# Fitting a minibinder to ribonuclease VapC

How can a small protein cover a surface where nonpolar side chains lie among acidic and basic ones? Burying hydrocarbon is generally favorable, but charged groups taken out of water need new partners. This site on ribonuclease VapC from Halobacteria poses both problems at once.

Target sequence: MRVFLDTNVFVAAVTSEAEHGPVAVELLDEDHEFVTSLLNLMEMRTVLTKKRRLETERADGIEDEVRSGVEVVVPDASDLRDANALQRETYLYPMGCVILACADGCDATLASFDAELVENGAVTPQSVVED

Starting binder sequence: SPKKPEDMTPEELKEYVKEMSENIQAGIDVYREYIEKKGDKITVWMKEFMKKFLEMLLEIAEEDLGEGNSPSLIKQIRELLEKLQ

In silico complex, binder last:
Amino acid sequence: MRVFLDTNVFVAAVTSEAEHGPVAVELLDEDHEFVTSLLNLMEMRTVLTKKRRLETERADGIEDEVRSGVEVVVPDASDLRDANALQRETYLYPMGCVILACADGCDATLASFDAELVENGAVTPQSVVED
Amino acid sequence: SPKKPEDMTPEELKEYVKEMSENIQAGIDVYREYIEKKGDKITVWMKEFMKKFLEMLLEIAEEDLGEGNSPSLIKQIRELLEKLQ
């Protein structure tokens, strides 16, 4: 399937948070067409450098590996209009609305550990994993 | 940007070493379990992803923590890298 990866999937796979690390690794190892947005990669870099204390060069290396296996899209004007409509109908933060709209705009299913995103159209990484 | 180990006070360095060692160990444990479960069935991309991350962890353990503070971590990381060859 075509799976849009939220930032928290990448972060879980590299920081190995006890609850989400194993399923994130399993999801990334499945045979799917993976997509994410440039905004998700920017957020991943911020998490890695600010919260995980990685030097910029090390965070660059991780981003390079993500780009080697994941298609990266840029939200367009249509995605931003759809995100604005979602924001009027939900309590999602603007980033969540943009990511949901972007995933829909590229015909991908958003996979995320974020419960509010799952309540609004995303699926959990566990629901994507076949075992 | 994060404070470098050489610019830390002794107390800051001790806390940094402890916290970073715990984070590295958690990453090792997740990858070890997955490698043991899947073995040669791990995809080429995921092998390269894991290798890149483990190489980064090895660099941190050797350079930032120091071999004297992290010999078990270094050994574990090298063993996983060999399994991913």

All structures, and all verdicts on whether binding strengthens, weakens or holds, are computed rather than measured. Each round makes substitutions in the incumbent, the best binder so far, and is compared with it.

## The first helix and the N-terminal loop

What does V30Y+K37E do in the binder's first helix?

Prediction: The pair strongly destabilizes the complex and is dropped. Binder V30 originally rests against target S16, G21 and P22, while binder K37 forms a salt bridge with target E26. The variant docks differently, with Y30 grazing target M42 and T46 and E37 pairing with target R45. Added bulk, charge reversal or both could be responsible.

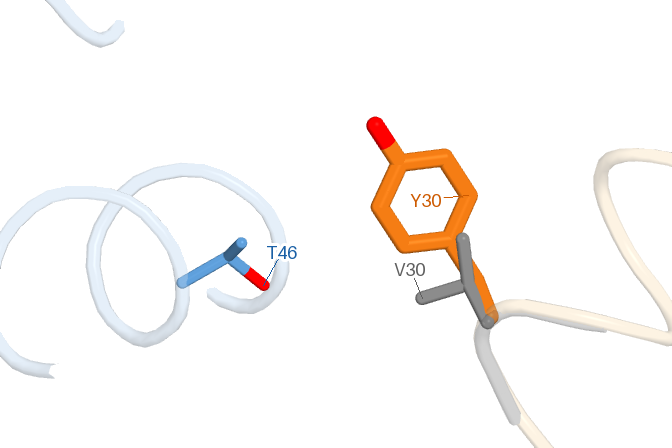
V30Y near target T46, with the old binder laid onto the new pose; old side chains are gray, new ones orange and target residues blue. The close-ups each come from a single predicted structure, whose polar contacts are dashed; only those that persist from model to model count as bonds in the text.

How does P2R fare in the N-terminal loop?

Prediction: It destabilizes the complex, so the starting design stays. Proline lies against target R53, whereas arginine brings a positive charge close to target K50. Repulsion plausibly outweighs a new contact between binder I60 and target L54.

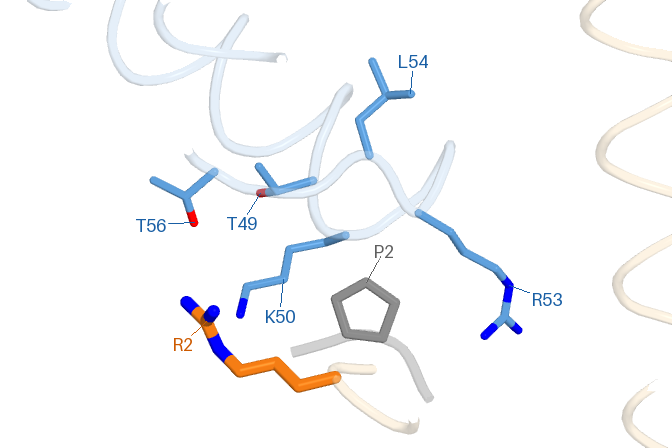
P2R with target T49, K50, R53, L54 and T56.

What follows from N23M in the first helix?

Prediction: The complex is stabilized, and this variant becomes the incumbent. Asparagine has no lasting partner, but methionine reaches target R52 and L54, and binder M20 gains contact with target R53. A flexible nonpolar chain probably suits the leucine and the hydrocarbon stem of arginine.

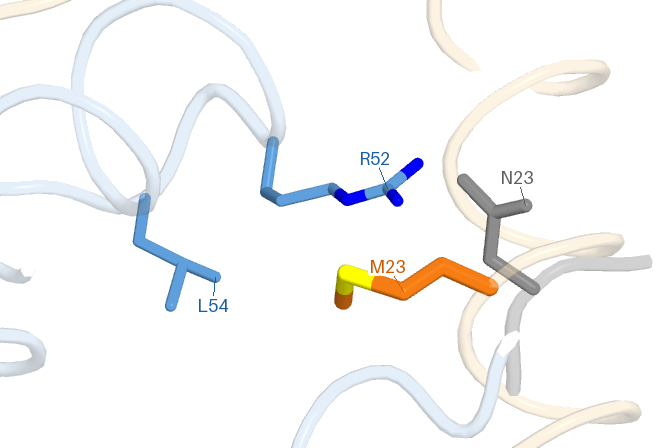
N23M with target R52 and L54.

## The charged patch and its surroundings

What happens with Y31L+D64E, one substitution in each helix?

Prediction: A large destabilization leaves the incumbent in place. Binder Y31 hydrogen-bonds to the backbone of target A13 and leans on target V25, and leucine does neither. Binder E64 keeps aspartate's salt bridge to target R58, so the missing tyrosine is the likelier cause, though it is not tested alone.

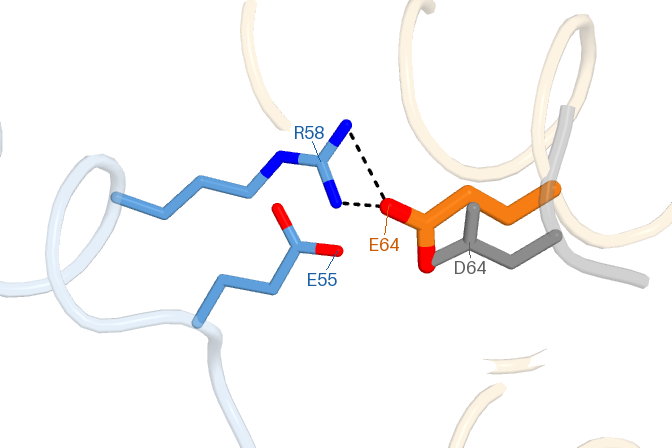
D64E with target E55 and R58.

How does the complex respond to E15R+E19D in the first helix?

Prediction: Stability is about the same, and the pair is not kept. Binder position 15 only brushes target R53 with either charge, and the shorter D19 still forms a salt bridge to it. Binder Y16 and M23 lose contact with target R53 and R52, respectively, at no evident cost.

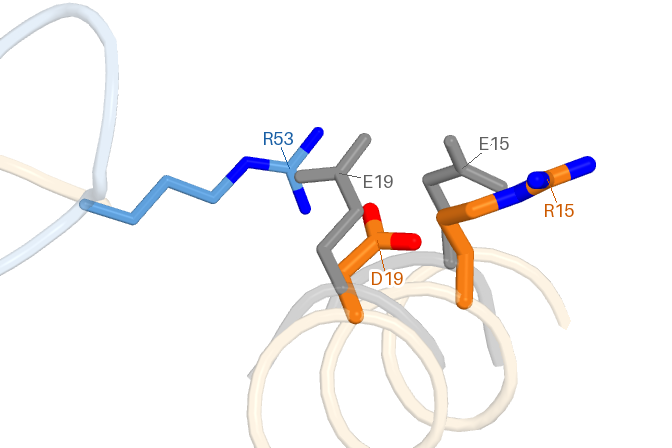
E15R+E19D with target R53.

What about E19D+D64L?

Prediction: Stability holds roughly level, and the incumbent remains. Binder D19 again pairs with target R53. Leucine at binder position 64 gives up a salt bridge to target R58 but also removes a like charge near target E55. Binder E63 picks up a bridge to that arginine, which may compensate.

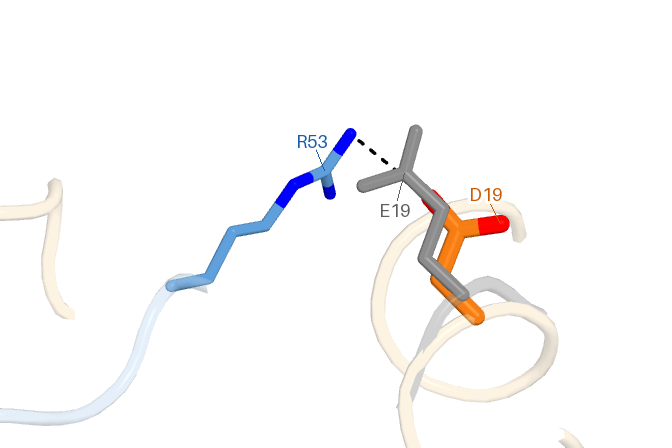
E19D with target R53.

What does P2Y+M46A do across the loop and second helix?

Prediction: It stabilizes the complex, and both substitutions join N23M in the incumbent. Tyrosine lies against target L54 and E55, where proline meets R53 and E55. Alanine keeps methionine's contact with target D29 but releases target L28, which binder F49 now reaches. A broader loop contact or repacking around the smaller residue could explain the gain.

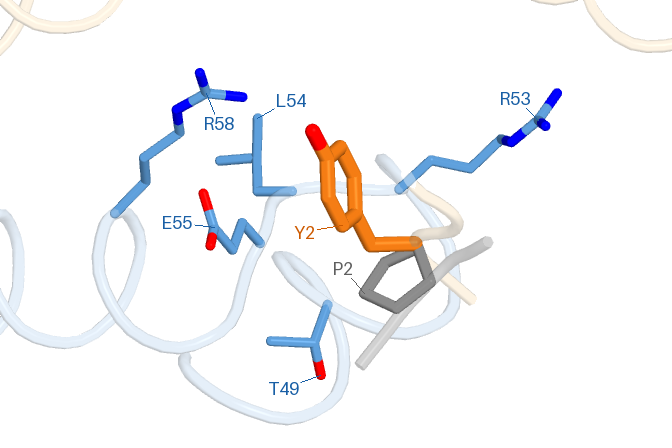
P2Y with target T49, R53, L54, E55 and R58.

How does Y2F+A26G fare in the loop and first helix?

Prediction: The complex is destabilized, and neither substitution is retained. Phenylalanine preserves the ring's contacts with target L54 and E55. Glycine, like alanine, scarcely meets the target, but binder K37 loses its bridge to target E26. Glycine may loosen the helix, or the tyrosine hydroxyl may matter.

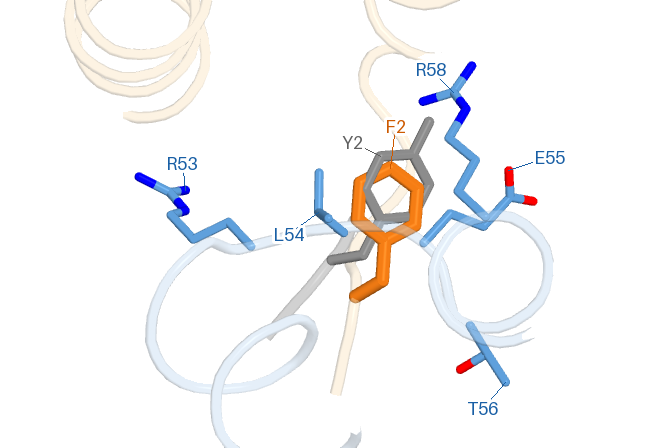
Y2F with target R53, L54, E55, T56 and R58.

## Across the helical binding face

What is the effect of V30Y+M56E?

Prediction: The pair destabilizes the complex severely and is discarded. The binder shifts pose, taking position 30 from target S16, G21 and P22 to M42 and T46. Binder position 56 leaves target L54, R58 and I62 for D76 and A77. Both rounds containing V30Y change the pose, suggesting crowding, although a charge in methionine's place could also contribute.

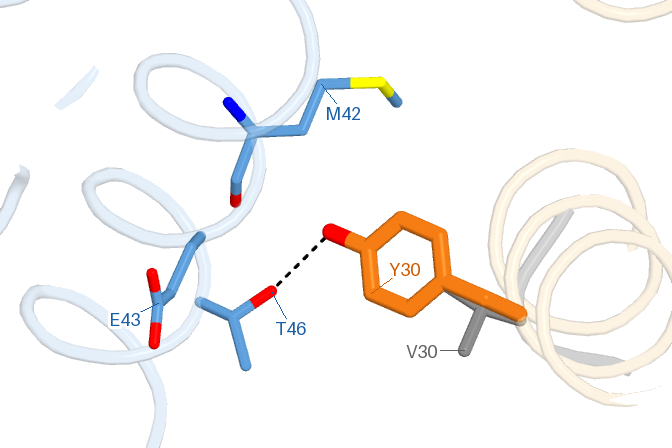
V30Y with target M42, E43 and T46, the old binder laid onto the new pose.

What comes of Y2R+E48R in the loop and second helix?

Prediction: This pair destabilizes the complex, so the incumbent stands. Binder R48 turns a like-charge encounter with target E65 into a salt bridge, yet binder R2 only skims target L54 and E55, where tyrosine sits firmly. Together with P2R, this suggests that arginine suits the loop position poorly.

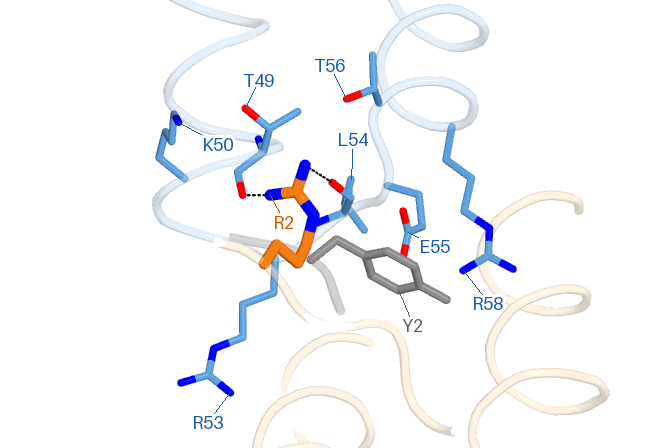
Y2R with nearby target residues, including K50, R53, L54 and E55.

How does G27Q+Y34L in the first helix affect the complex?

Prediction: It is strongly destabilizing and is set aside. In the incumbent, binder G27 lies just within reach of target S16, while binder Y34 covers target V25, E26 and D29 and hydrogen-bonds to the last. The variant cannot be placed reliably, so lost tyrosine contacts and crowding by glutamine remain conjectures.

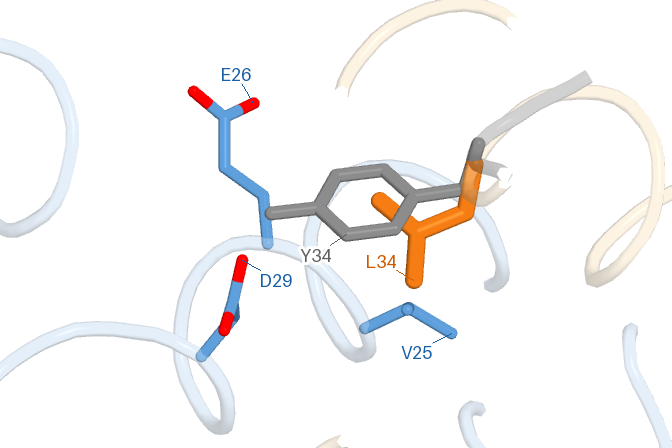
Y34L with target V25, E26 and D29, the variant laid onto the earlier design's pose.

What does K38I do farther along that helix?

Prediction: Stability falls sharply, and lysine stays. It makes only glancing contact with target D29, whereas isoleucine meets target R45 in a different pose. Lysine's charge may help orient the binder, but the contacts do not explain so large an effect.

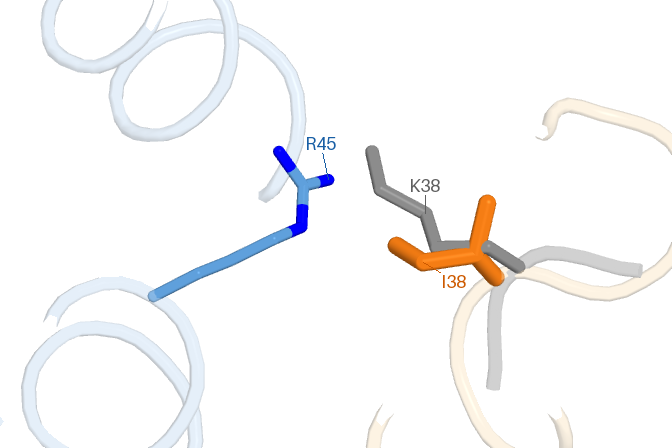
K38I with target R45, the old binder laid onto the new pose.

## The second helix and the middle of the first

What happens with E22P+W45F?

Prediction: The complex is greatly destabilized, and the pair is rejected. Phenylalanine keeps tryptophan's packing against target L28, F34, G69 and V70 but loses the hydrogen bonds to target S68 and the E65 backbone. Binder position 22 has no steady partner either way, yet proline can distort a helix, so either substitution may be to blame.

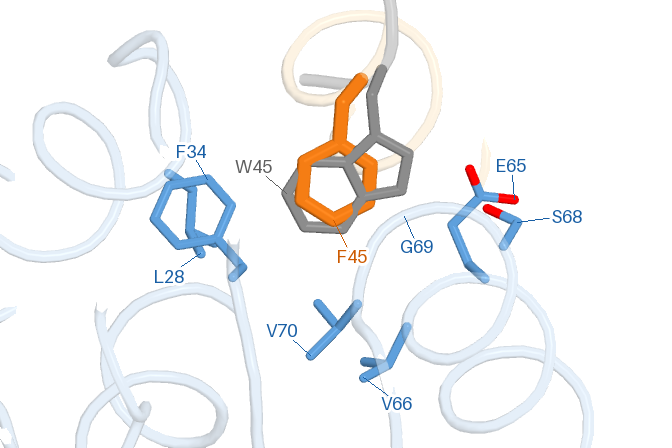
W45F with target L28, F34, E65, V66, S68, G69 and V70.

How does A26S fare in the first helix?

Prediction: Stability is essentially unchanged, so alanine remains. Serine turns a faint contact into a hydrogen bond with the backbone of target S16. That bond may only repay the cost of taking the hydroxyl out of water.

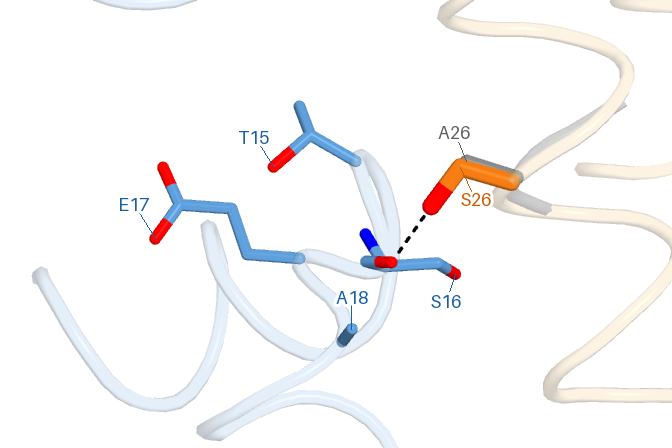
A26S with target T15, S16, E17 and A18.

What results from S1E+F49I?

Prediction: The pair destabilizes the complex and is not adopted. Binder position 1 stays at the fringe. In the second helix, binder F49 spans target A13, V14, L28, E65 and V66, of which isoleucine retains only E65. Binder W45 also loses its hydrogen bond to target S68. Neighbors gain some packing, but apparently too little to replace the ring.

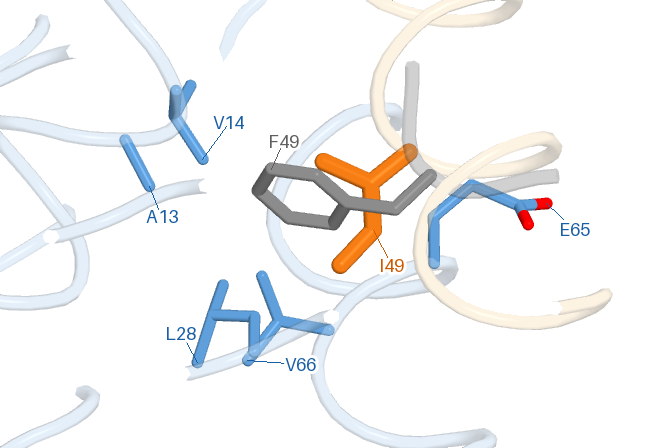
F49I with target A13, V14, L28, E65 and V66.

What does K52H+F53I do in the second helix?

Prediction: It stabilizes the complex and becomes the incumbent. Histidine keeps lysine's contacts with target G61 and E65, adds target I62 and hydrogen-bonds to the G61 backbone. Isoleucine meets target V14 and I62, as phenylalanine does. The new contacts point toward histidine, but neither substitution is tested separately.

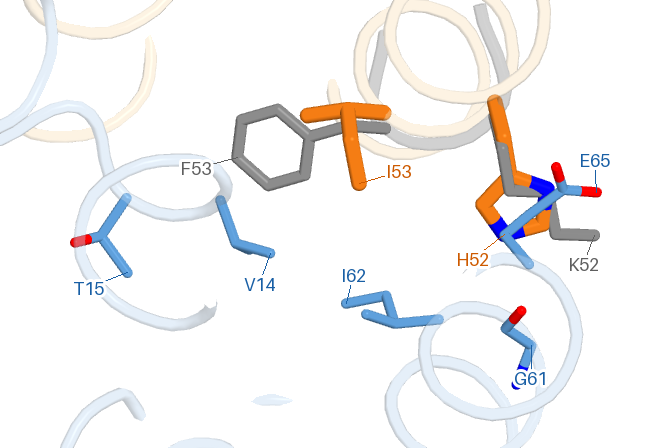
K52H+F53I with target V14, T15, G61, I62 and E65.

## The whole interface

The best design overall carries P2Y+N23M+M46A+K52H+F53I. It is predicted to form a far more stable complex than the starting binder, with a confidently modelled interface.

Final binder sequence: SYKKPEDMTPEELKEYVKEMSEMIQAGIDVYREYIEKKGDKITVWAKEFMKHILEMLLEIAEEDLGEGNSPSLIKQIRELLEKLQ

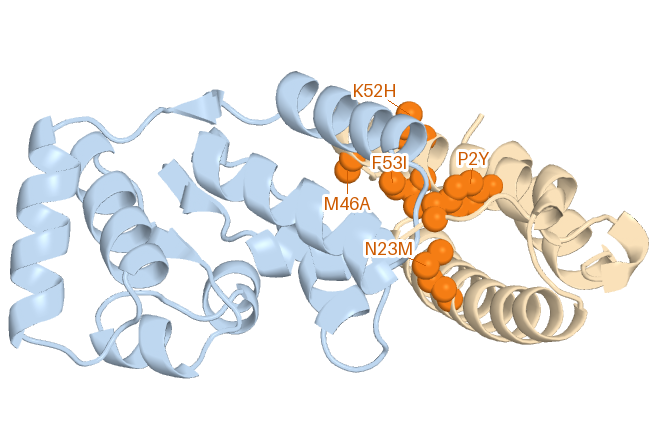
The final complex, with the target pale blue, the binder pale orange and side chains that differ from the start as orange spheres.

What does this target want from a binder?

The predictions favor nonpolar packing reinforced by rings that can hydrogen-bond. Binder Y31 and Y34 bond to target A13 and D29, while binder W45 and H52 engage the target helix bearing G61, E65 and S68. Binder F49, I53 and M56 supply nonpolar bulk, with room for alanine at position 46.

Near the target's arginine-rich patch, the models favor tyrosine at binder position 2 and methionine at 23, although the methionine's contacts do not persist in the final interface. Acidic binder residues pair with target R53 and R58, and positions 19 and 64 appear tolerant of change.

The predictions argue against arginine at binder position 2 and isoleucine at 38. Less certainly, because the evidence comes from paired substitutions, they disfavor bulk at 30, charge at 56, new proline or glycine in the first helix, and smaller replacements for the aromatics at 31, 34, 45 and 49.